Tuning a minibinder against the transglycosylase RlpA

The target was the endolytic peptidoglycan transglycosylase RlpA from Acetobacteraceae, possibly a single domain of it: MGATGPEWVRPAGSPQTGKASYYGPQFTGRRMANGRRFNPHAAVVAHRTLPLGTTVLVRNLGNGRATTATVEDRGPFIHGRILDLSPRLAAHLGMVRQGVAPVEVMPVELAEAPEPAGAGGLTPSEGAAPR

The starting design was a minibinder of 94 residues: MNKKEIEILQMKLFLEVLEKAPVGTTVRSVEKEFKEKLKKHGAKKPSPLAEVLMNQLMKGVGDPNKKISEKELEFLRKPLKEFAEKKIKELESQ

Co-folded model of the target and the binder:
Amino acid sequence: MGATGPEWVRPAGSPQTGKASYYGPQFTGRRMANGRRFNPHAAVVAHRTLPLGTTVLVRNLGNGRATTATVEDRGPFIHGRILDLSPRLAAHLGMVRQGVAPVEVMPVELAEAPEPAGAGGLTPSEGAAPR
Amino acid sequence: MNKKEIEILQMKLFLEVLEKAPVGTTVRSVEKEFKEKLKKHGAKKPSPLAEVLMNQLMKGVGDPNKKISEKELEFLRKPLKEFAEKKIKELESQ
């Protein structure tokens, strides 16, 4: 579910940096680690160790674009890669042509808008502080 | 065997096939050998977690008919074993 106004996130873990790629078409409909079938139009990522169901903030460090996604699969098991994106997310992050992009991934929790001015809160389009 | 025990057995069988795979094998050959072991244990299809392990192997090489180098095979074995052992431990603790 996307936010109707500014999307608020709360850090839920430390950020990681590394390279991301995206699923090829041959994986459409194949079972992911959470038991569901891969849909290339869903906001899905694969990560080696983050709990399945974790919401993450993903930032393309090359262009600053960011989005949220859900960890539903394991891998990638390719040296130097920390995240596989659905093609939808790769398009949103502006990295389809490149095929591989430097990213930051951080576990987050989606939250209500923060308290009045002076309360702590982060948006998904900003650099989230590590926890 | 219950569902949990089936998952554990099949993940262990998959890891055994992957560990014994020769340098120069293909993902297709690993898949065939694993399916043969499943049949010997009375299973008609991979369990959900065994299916995930096979799909992760395919993501690691891309082309199921490509011969896997020694370095690629070692790099794939380690995280797949870690994934399976973690899942086995979780299932055994339930």
């Amino acid at each position: 579910m996307g936010a109707t106004g500014p999307e608020w996130v709360r850090p839920a873990g430390s950020p990681q940096t590394g390279k991301a790629s995206y699923y090829g078409p041959q994986f459409t409909g194949r079972r992911m680690a959470n038991g569901r079938r891969f849909n290339p139009h869903a906001a899905v990522v694969a990560h080696r160790t983050l709990p399945l169901g974790t919401t993450v903030l993903v930032r393309n460090l090359g262009n600053g674009r960011a989005t949220t996604a859900t960890v539903e699969d394991r891998g990638p098991f390719i040296h130097g890669r920390i995240l596989d994106l659905s093609p939808r997310l790769a398009a949103h992050l502006g990295m389809v042509r490149q095929g591989v992009a430097p990213v930051e991934v951080m576990p987050v929790e989606l939250a209500e808008a923060p308290e009045p001015a002076g309360a702590g809160g982060l948006t998904p389009s900003e650099g989230a502080a590590p926890r | 065997m219950n569902k949990k025990e089936i998952e554990i057995l099949q993940m262990k069988l998959f890891l055994e096939v992957l560990e014994k795979a020769p340098v120069g094998t293909t993902v297709r050959s690993v898949e065939k050998e694993f399916k043969e072991k499943l049949k010997k244990h009375g299973a008609k299809k991979p369990s959900p977690l065994a299916e995930v392990l096979m799909n992760q192997l395919m993501k690691g090489v891309g082309d199921p008919n490509k011969k896997i180098s020694e370095k690629e095979l070692e790099f794939l074995r380690k995280p797949l074993k870690e994934f399976a052992e973690k899942k086995i431990k979780e299932l055994e603790s339930q």

All structures and effects described here were computed by modelling the interface, and none was measured. The site on the target comprised the aromatic residues Y23 and F27, an arginine-rich stretch from R30 to R37, a loop from D73 to H79, and nearby R48 and D84. The binder met it with its third and fourth helices. Every mutation was made in the binder, and each mutant was compared with the running best, initially the starting design.

The first mutant was K59→R, in helix 3. The lysine lay against the target's Y23 and F27, hydrogen-bonded to the backbone of R74 and formed a salt bridge with D84. Once the binder took on this mutation, its predicted engagement with the target was greatly enhanced. Arginine kept those contacts and added a salt bridge to the target's D73, probably because its broad guanidinium group could serve two carboxylates at once. This mutant became the running best.

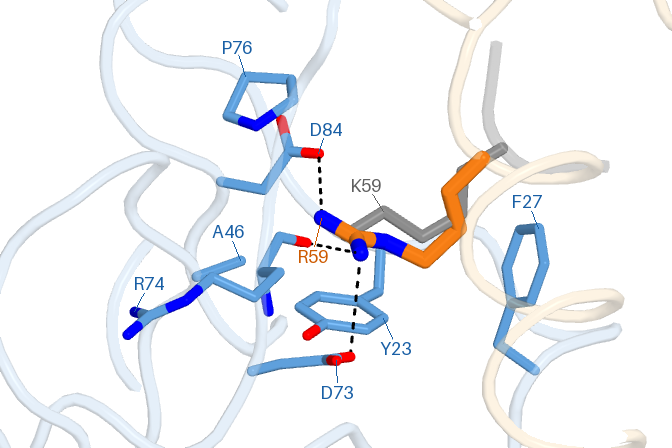
K59→R among the target's Y23, F27, D73, R74 and D84, with the old side chain in gray, the new one in orange and target residues in blue. These views use one predicted model apiece and draw its polar contacts as dashes; the discussion ignores those that don't recur across predictions.

Next came V52→Y + F75→Y. In helix 3, V52 rested on the target's R31, M32 and A33, while in helix 4, F75 touched its R48, F77, I78 and H79. With both tyrosines in place, predicted binding fell. They made hydrogen bonds to the target's D73 and H79, respectively, but Y75 touched only H79, and the binder's E51 lost its salt bridges to the target's R31 and R37. The new bonds apparently did not repay these losses.

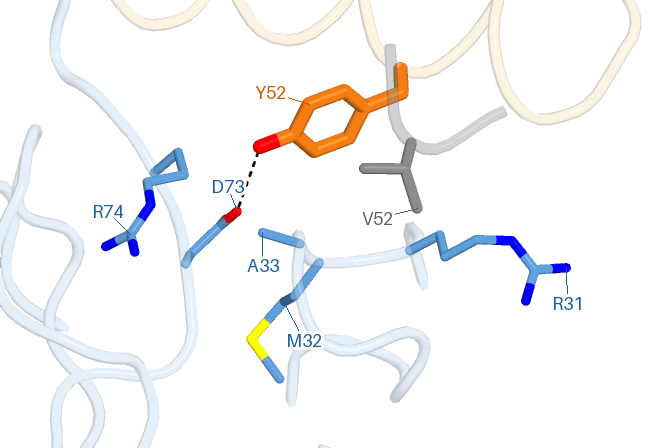
V52→Y beside the target's R31, M32, A33 and D73.

V52→I + N55→G + Q56→K altered three neighbors in helix 3. V52 covered the target's R31 to A33, N55 lay against R30 and hydrogen-bonded to the backbone of R31, and Q56 touched R74. Given these mutations, the binder was expected to bind much worse. No reliable complex emerged. Glycine could not make the asparagine's hydrogen bond, and lysine may have been repelled by the target's R74, but neither effect was isolated.

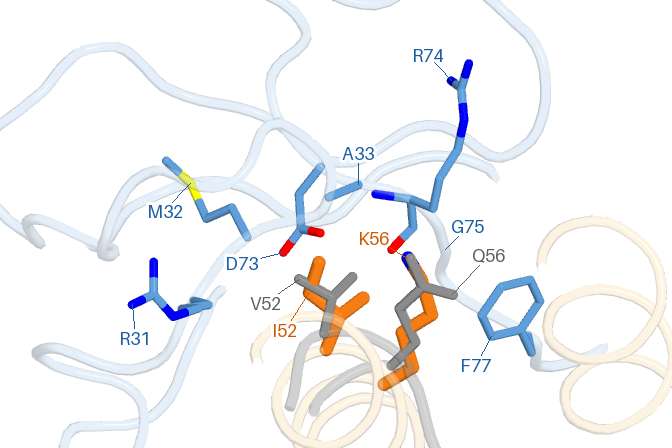
Q56→K and V52→I near the target's R31, M32, A33, D73, R74 and F77.

V52→Y + R59→F + F75→E replaced the valine on the target's R31 to A33, the arginine bridging D73 and D84, and the phenylalanine on F77 to H79. The prediction was that binding was sharply down. The binder could not be placed with any certainty. Removing the charge from between two aspartates and putting one on a largely nonpolar patch were both plausible causes.

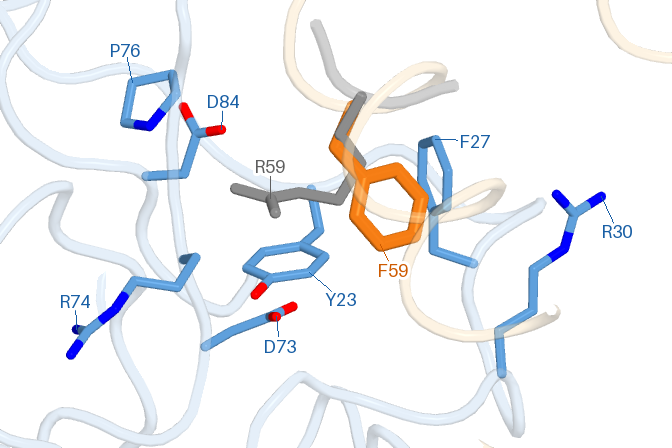
R59→F near the target's Y23, F27, D73 and D84, with the mutant overlaid on the running best's pose.

G60→L put a side chain on helix 3 where glycine had only grazed the target's F77 and I78. It yielded a binder predicted to grip the target far less firmly than the running best. Leucine did reach F77, and a few polar contacts appeared elsewhere, but the binder's P48 left the target's R31 and its F75 left the target's R48. The leucine may have been too bulky for the gap.

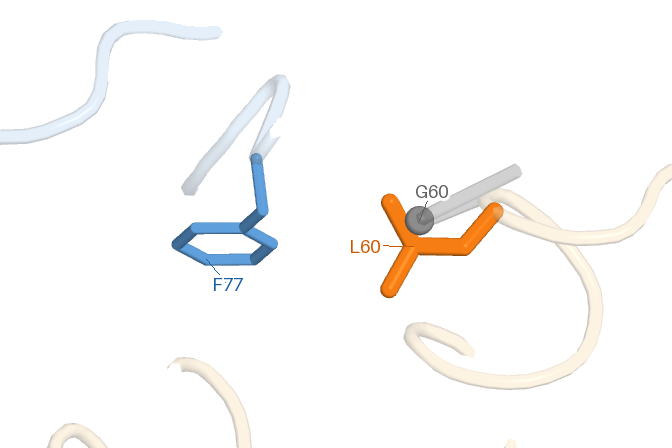
G60→L next to the target's F77.

K71→E + P79→G changed helix 4, where K71 had no persistent contact and P79 leaned on the target's F77. After these mutations, the modelled binder bound much more tightly. E71 also had no persistent partner, and G79 scarcely reached F77, although the binder's L80 regained a contact with that ring. The contacts did little to explain the gain. Removing a proline may have relaxed the helix, or the added negative charge may have suited the arginine-rich site. Both mutations were carried forward.

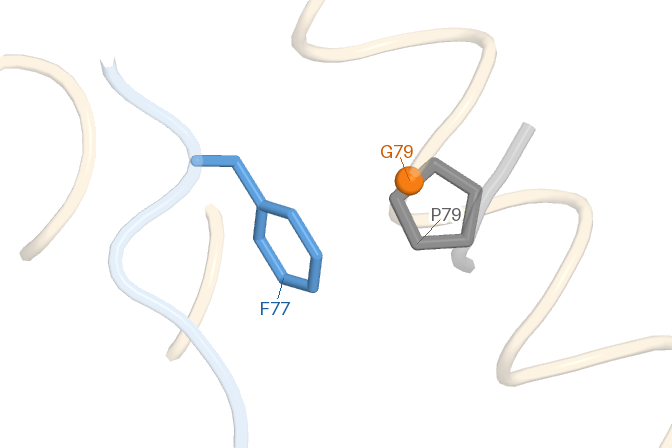
P79→G next to the target's F77.

In P48→V + V52→A + G79→F, the proline had touched the target's R31, the valine had spanned R31 to A33, and the glycine had skimmed F77. When the binder took on all three, its predicted engagement was severely impaired. V48 added the target's G35 and F79 reached its R48 and F77, but A52 no longer covered M32 or A33, and the binder's E51 lost its salt bridge to R31. Thinner packing at position 52 or crowding at position 79 could have been responsible.

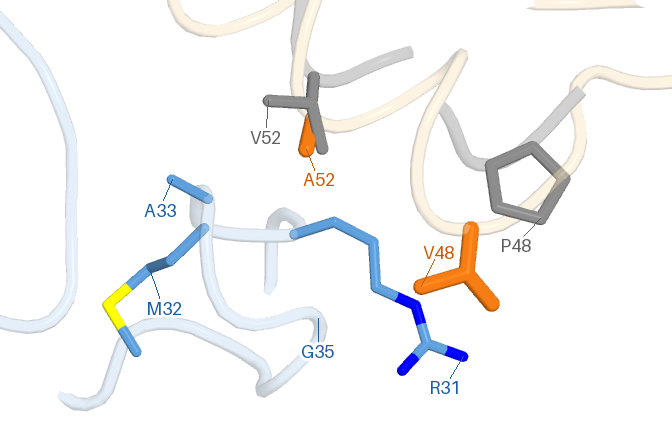
V52→A and P48→V along the target's R31, M32, A33 and G35.

L80→F enlarged a helix 4 residue that sat against the target's F77. With phenylalanine in place, computed binding fell. The new ring touched the same partner and gained no other, so the contacts left the decline unexplained.

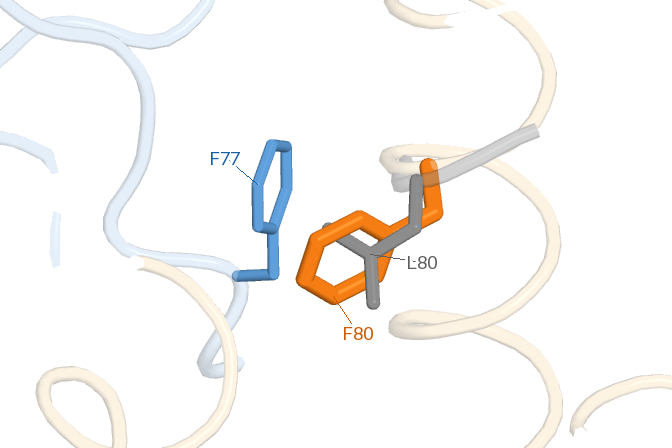
L80→F beside the target's F77.

N55→F replaced the amide that lay along the target's R30 and hydrogen-bonded both to that residue and to the backbone of R31. Given this mutation, the binder was predicted to bind far worse. The ring still met R30 but could make neither hydrogen bond, and the binder's E51 lost its packing on R31 and its salt bridge to R37. A small polar side chain seemed to hold this part of helix 3 against the target's strand.

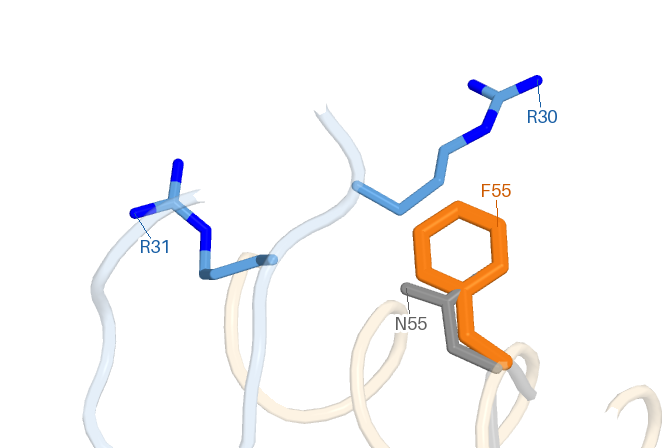
N55→F beside the target's R30 and R31.

In R59→Q + K87→R + E90→H, the arginine had bridged the target's D73 and D84, while in helix 4, K87 had only brushed the target's A33 and E90 had no lasting contact. The computed verdict was that binding was steeply down. There was no dependable pose to inspect. Glutamine, shorter than arginine and neutral, was the likeliest cause, although the other mutations may have contributed.

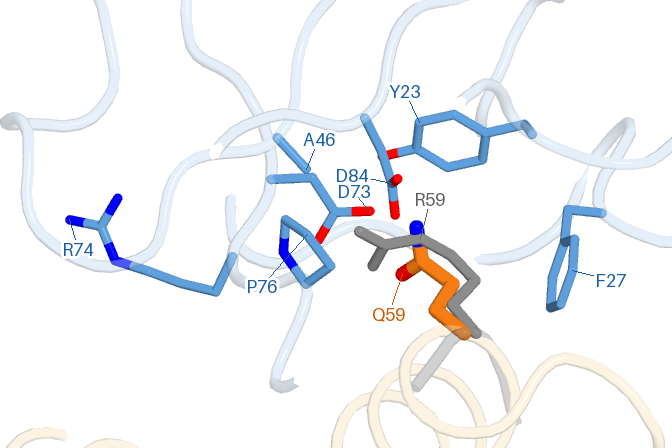
R59→Q near the target's Y23, F27, D73 and D84, with the mutant overlaid on the running best's pose.

G60→T + F83→L + K86→E involved both helices. G60 lay just within reach of the target's F77 and I78, F83 rested on A33 and R74, and K86 had no regular partner. The combination yielded a binder expected to grip more firmly than the running best. T60 packed against F77 and I78 and hydrogen-bonded to the backbone of F77, L83 kept only R74, and E86 formed a salt bridge with R74. The binder's Q56 also gained a hydrogen bond to the target's D73. Threonine, being smaller than leucine and carrying a hydroxyl, plausibly suited the gap, but no single mutation could be credited. All three entered the running best.

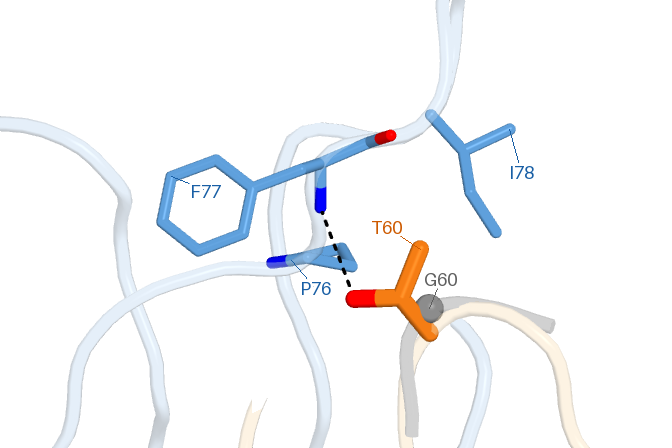
G60→T against the target's P76, F77 and I78.

R59→Y changed only the arginine that lay on the target's Y23 and F27 and paired with D73 and D84. After this mutation, the binder was predicted to bind far more loosely. The model found no convincing way to dock it. An aromatic ring with a hydroxyl apparently could not stand in for a positive charge between the aspartates.

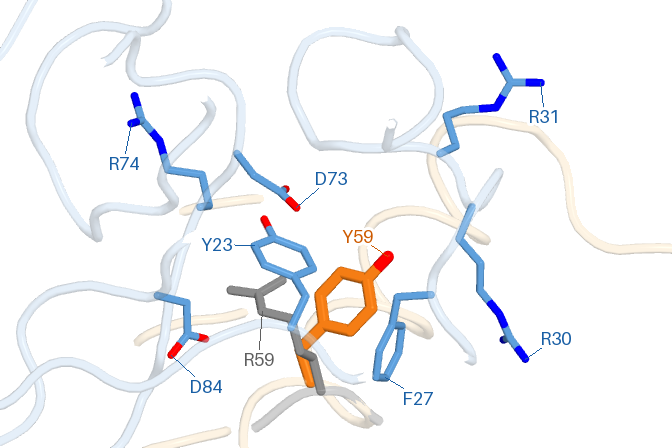
R59→Y near the target's Y23, F27, D73 and D84, with the mutant overlaid on the running best's pose.

N55→R + F75→M replaced the asparagine bonded to the backbone of the target's R31 and the phenylalanine touching its R48, F77, I78 and H79. When the binder took on this pair, its modelled engagement was impaired. Methionine kept all four partners. R55 packed on the target's F27 and R30 without the backbone hydrogen bond, and the binder's E51 again lost its salt bridge to R37. The resemblance to N55→F pointed toward position 55, without proving it.

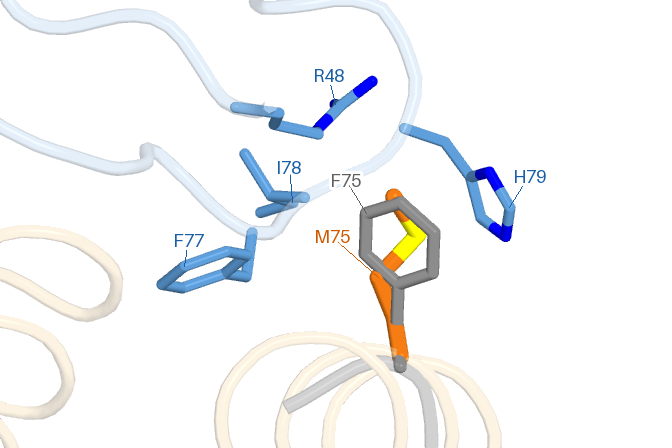
F75→M among the target's R48, F77, I78 and H79.

In T60→V + F75→Y + K87→Q, the threonine had hydrogen-bonded to the backbone of the target's F77, the phenylalanine had spanned R48 and F77 to H79, and the lysine had by now bonded to the backbone of A33. With these mutations in place, predicted binding fell sharply. The binder shifted, V60 packed without a hydrogen bond, and Y75 retained only F77. Q87 found new hydrogen bonds to the target's R48 backbone and R74, but the binder's V52 slipped off R31 and M32. The missing threonine hydroxyl was one possible cause among several.

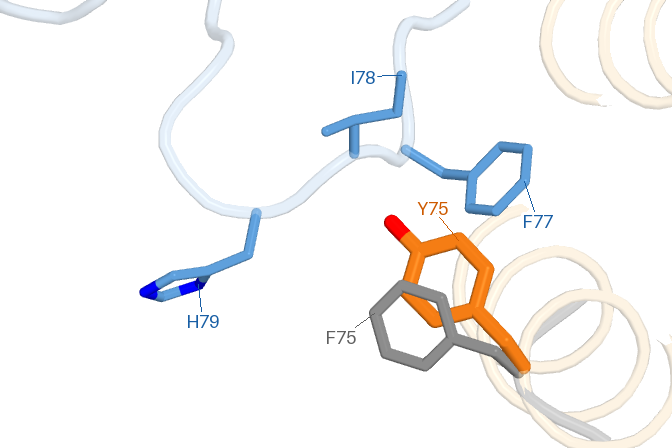
F75→Y near the target's F77, I78 and H79, with the running best overlaid on the mutant's pose.

Q56→D shortened and charged a helix 3 residue that hydrogen-bonded to the target's D73 and lay against R74 and F77. Given this mutation, the binder was expected to bind much worse. It adopted a different pose, with D56 against the target's P76 to I78 and bonded to the backbones of F77 and I78. Repulsion from D73 probably disfavored the original arrangement.

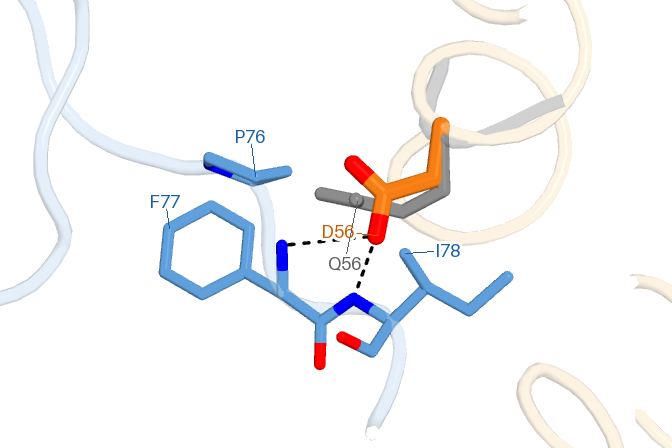
Q56→D near the target's P76, F77 and I78, with the running best overlaid on the mutant's pose.

R59→I + L83→H exchanged the arginine paired with the target's D73 and D84 and the leucine resting on its R74. The prediction put binding far down. As with every uncharged replacement at position 59, no trustworthy pose was found, which suggested that the lost salt bridges mattered most. The histidine's share was unknown.

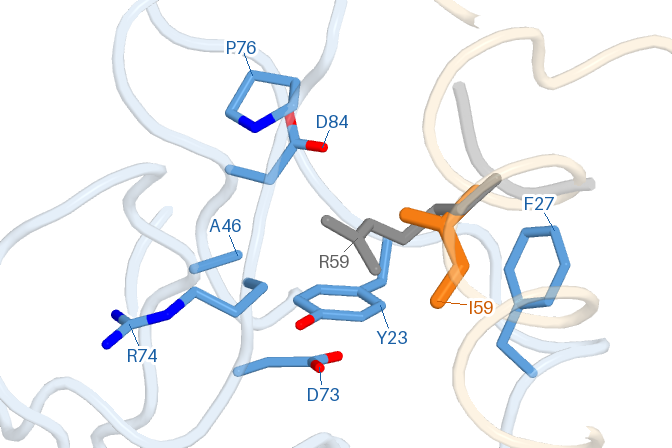
R59→I among the target's Y23, F27, D73, R74 and D84.

The best design overall carried K59→R + G60→T + K71→E + P79→G + F83→L + K86→E. It had a confidently modelled interface and was predicted to bind far better than the starting design. Its sequence was: MNKKEIEILQMKLFLEVLEKAPVGTTVRSVEKEFKEKLKKHGAKKPSPLAEVLMNQLMRTVGDPNKKISEEELEFLRKGLKELAEEKIKELESQ

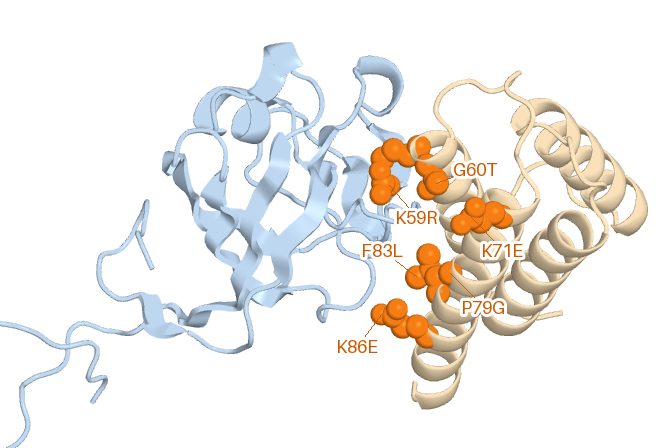
The final complex, with the target in pale blue, the binder in pale orange and side chains that differ from the start as orange spheres.

Above all, the predictions favored a positive charge at binder position 59, with arginine preferred to lysine, lying on the target's Y23 and F27 and bridging D73 and D84. Around it, they favored neutral amides, N55 for the backbone of the target's R31 and Q56 for its D73. The best design also kept V52 on the target's R31 to A33 and E51 paired with R31 and R37. The target's F77 gathered the binder's T60, F75, L76 and L80, with leucine preferred to phenylalanine at position 80. T60, E71, G79, L83 and E86 were supported only in combinations. The predictions argued against an uncharged residue at 59, an acid at 56, and bulky side chains at 55 or 60. Tyrosine at 52 or 75 also fared poorly, though it was never tested alone.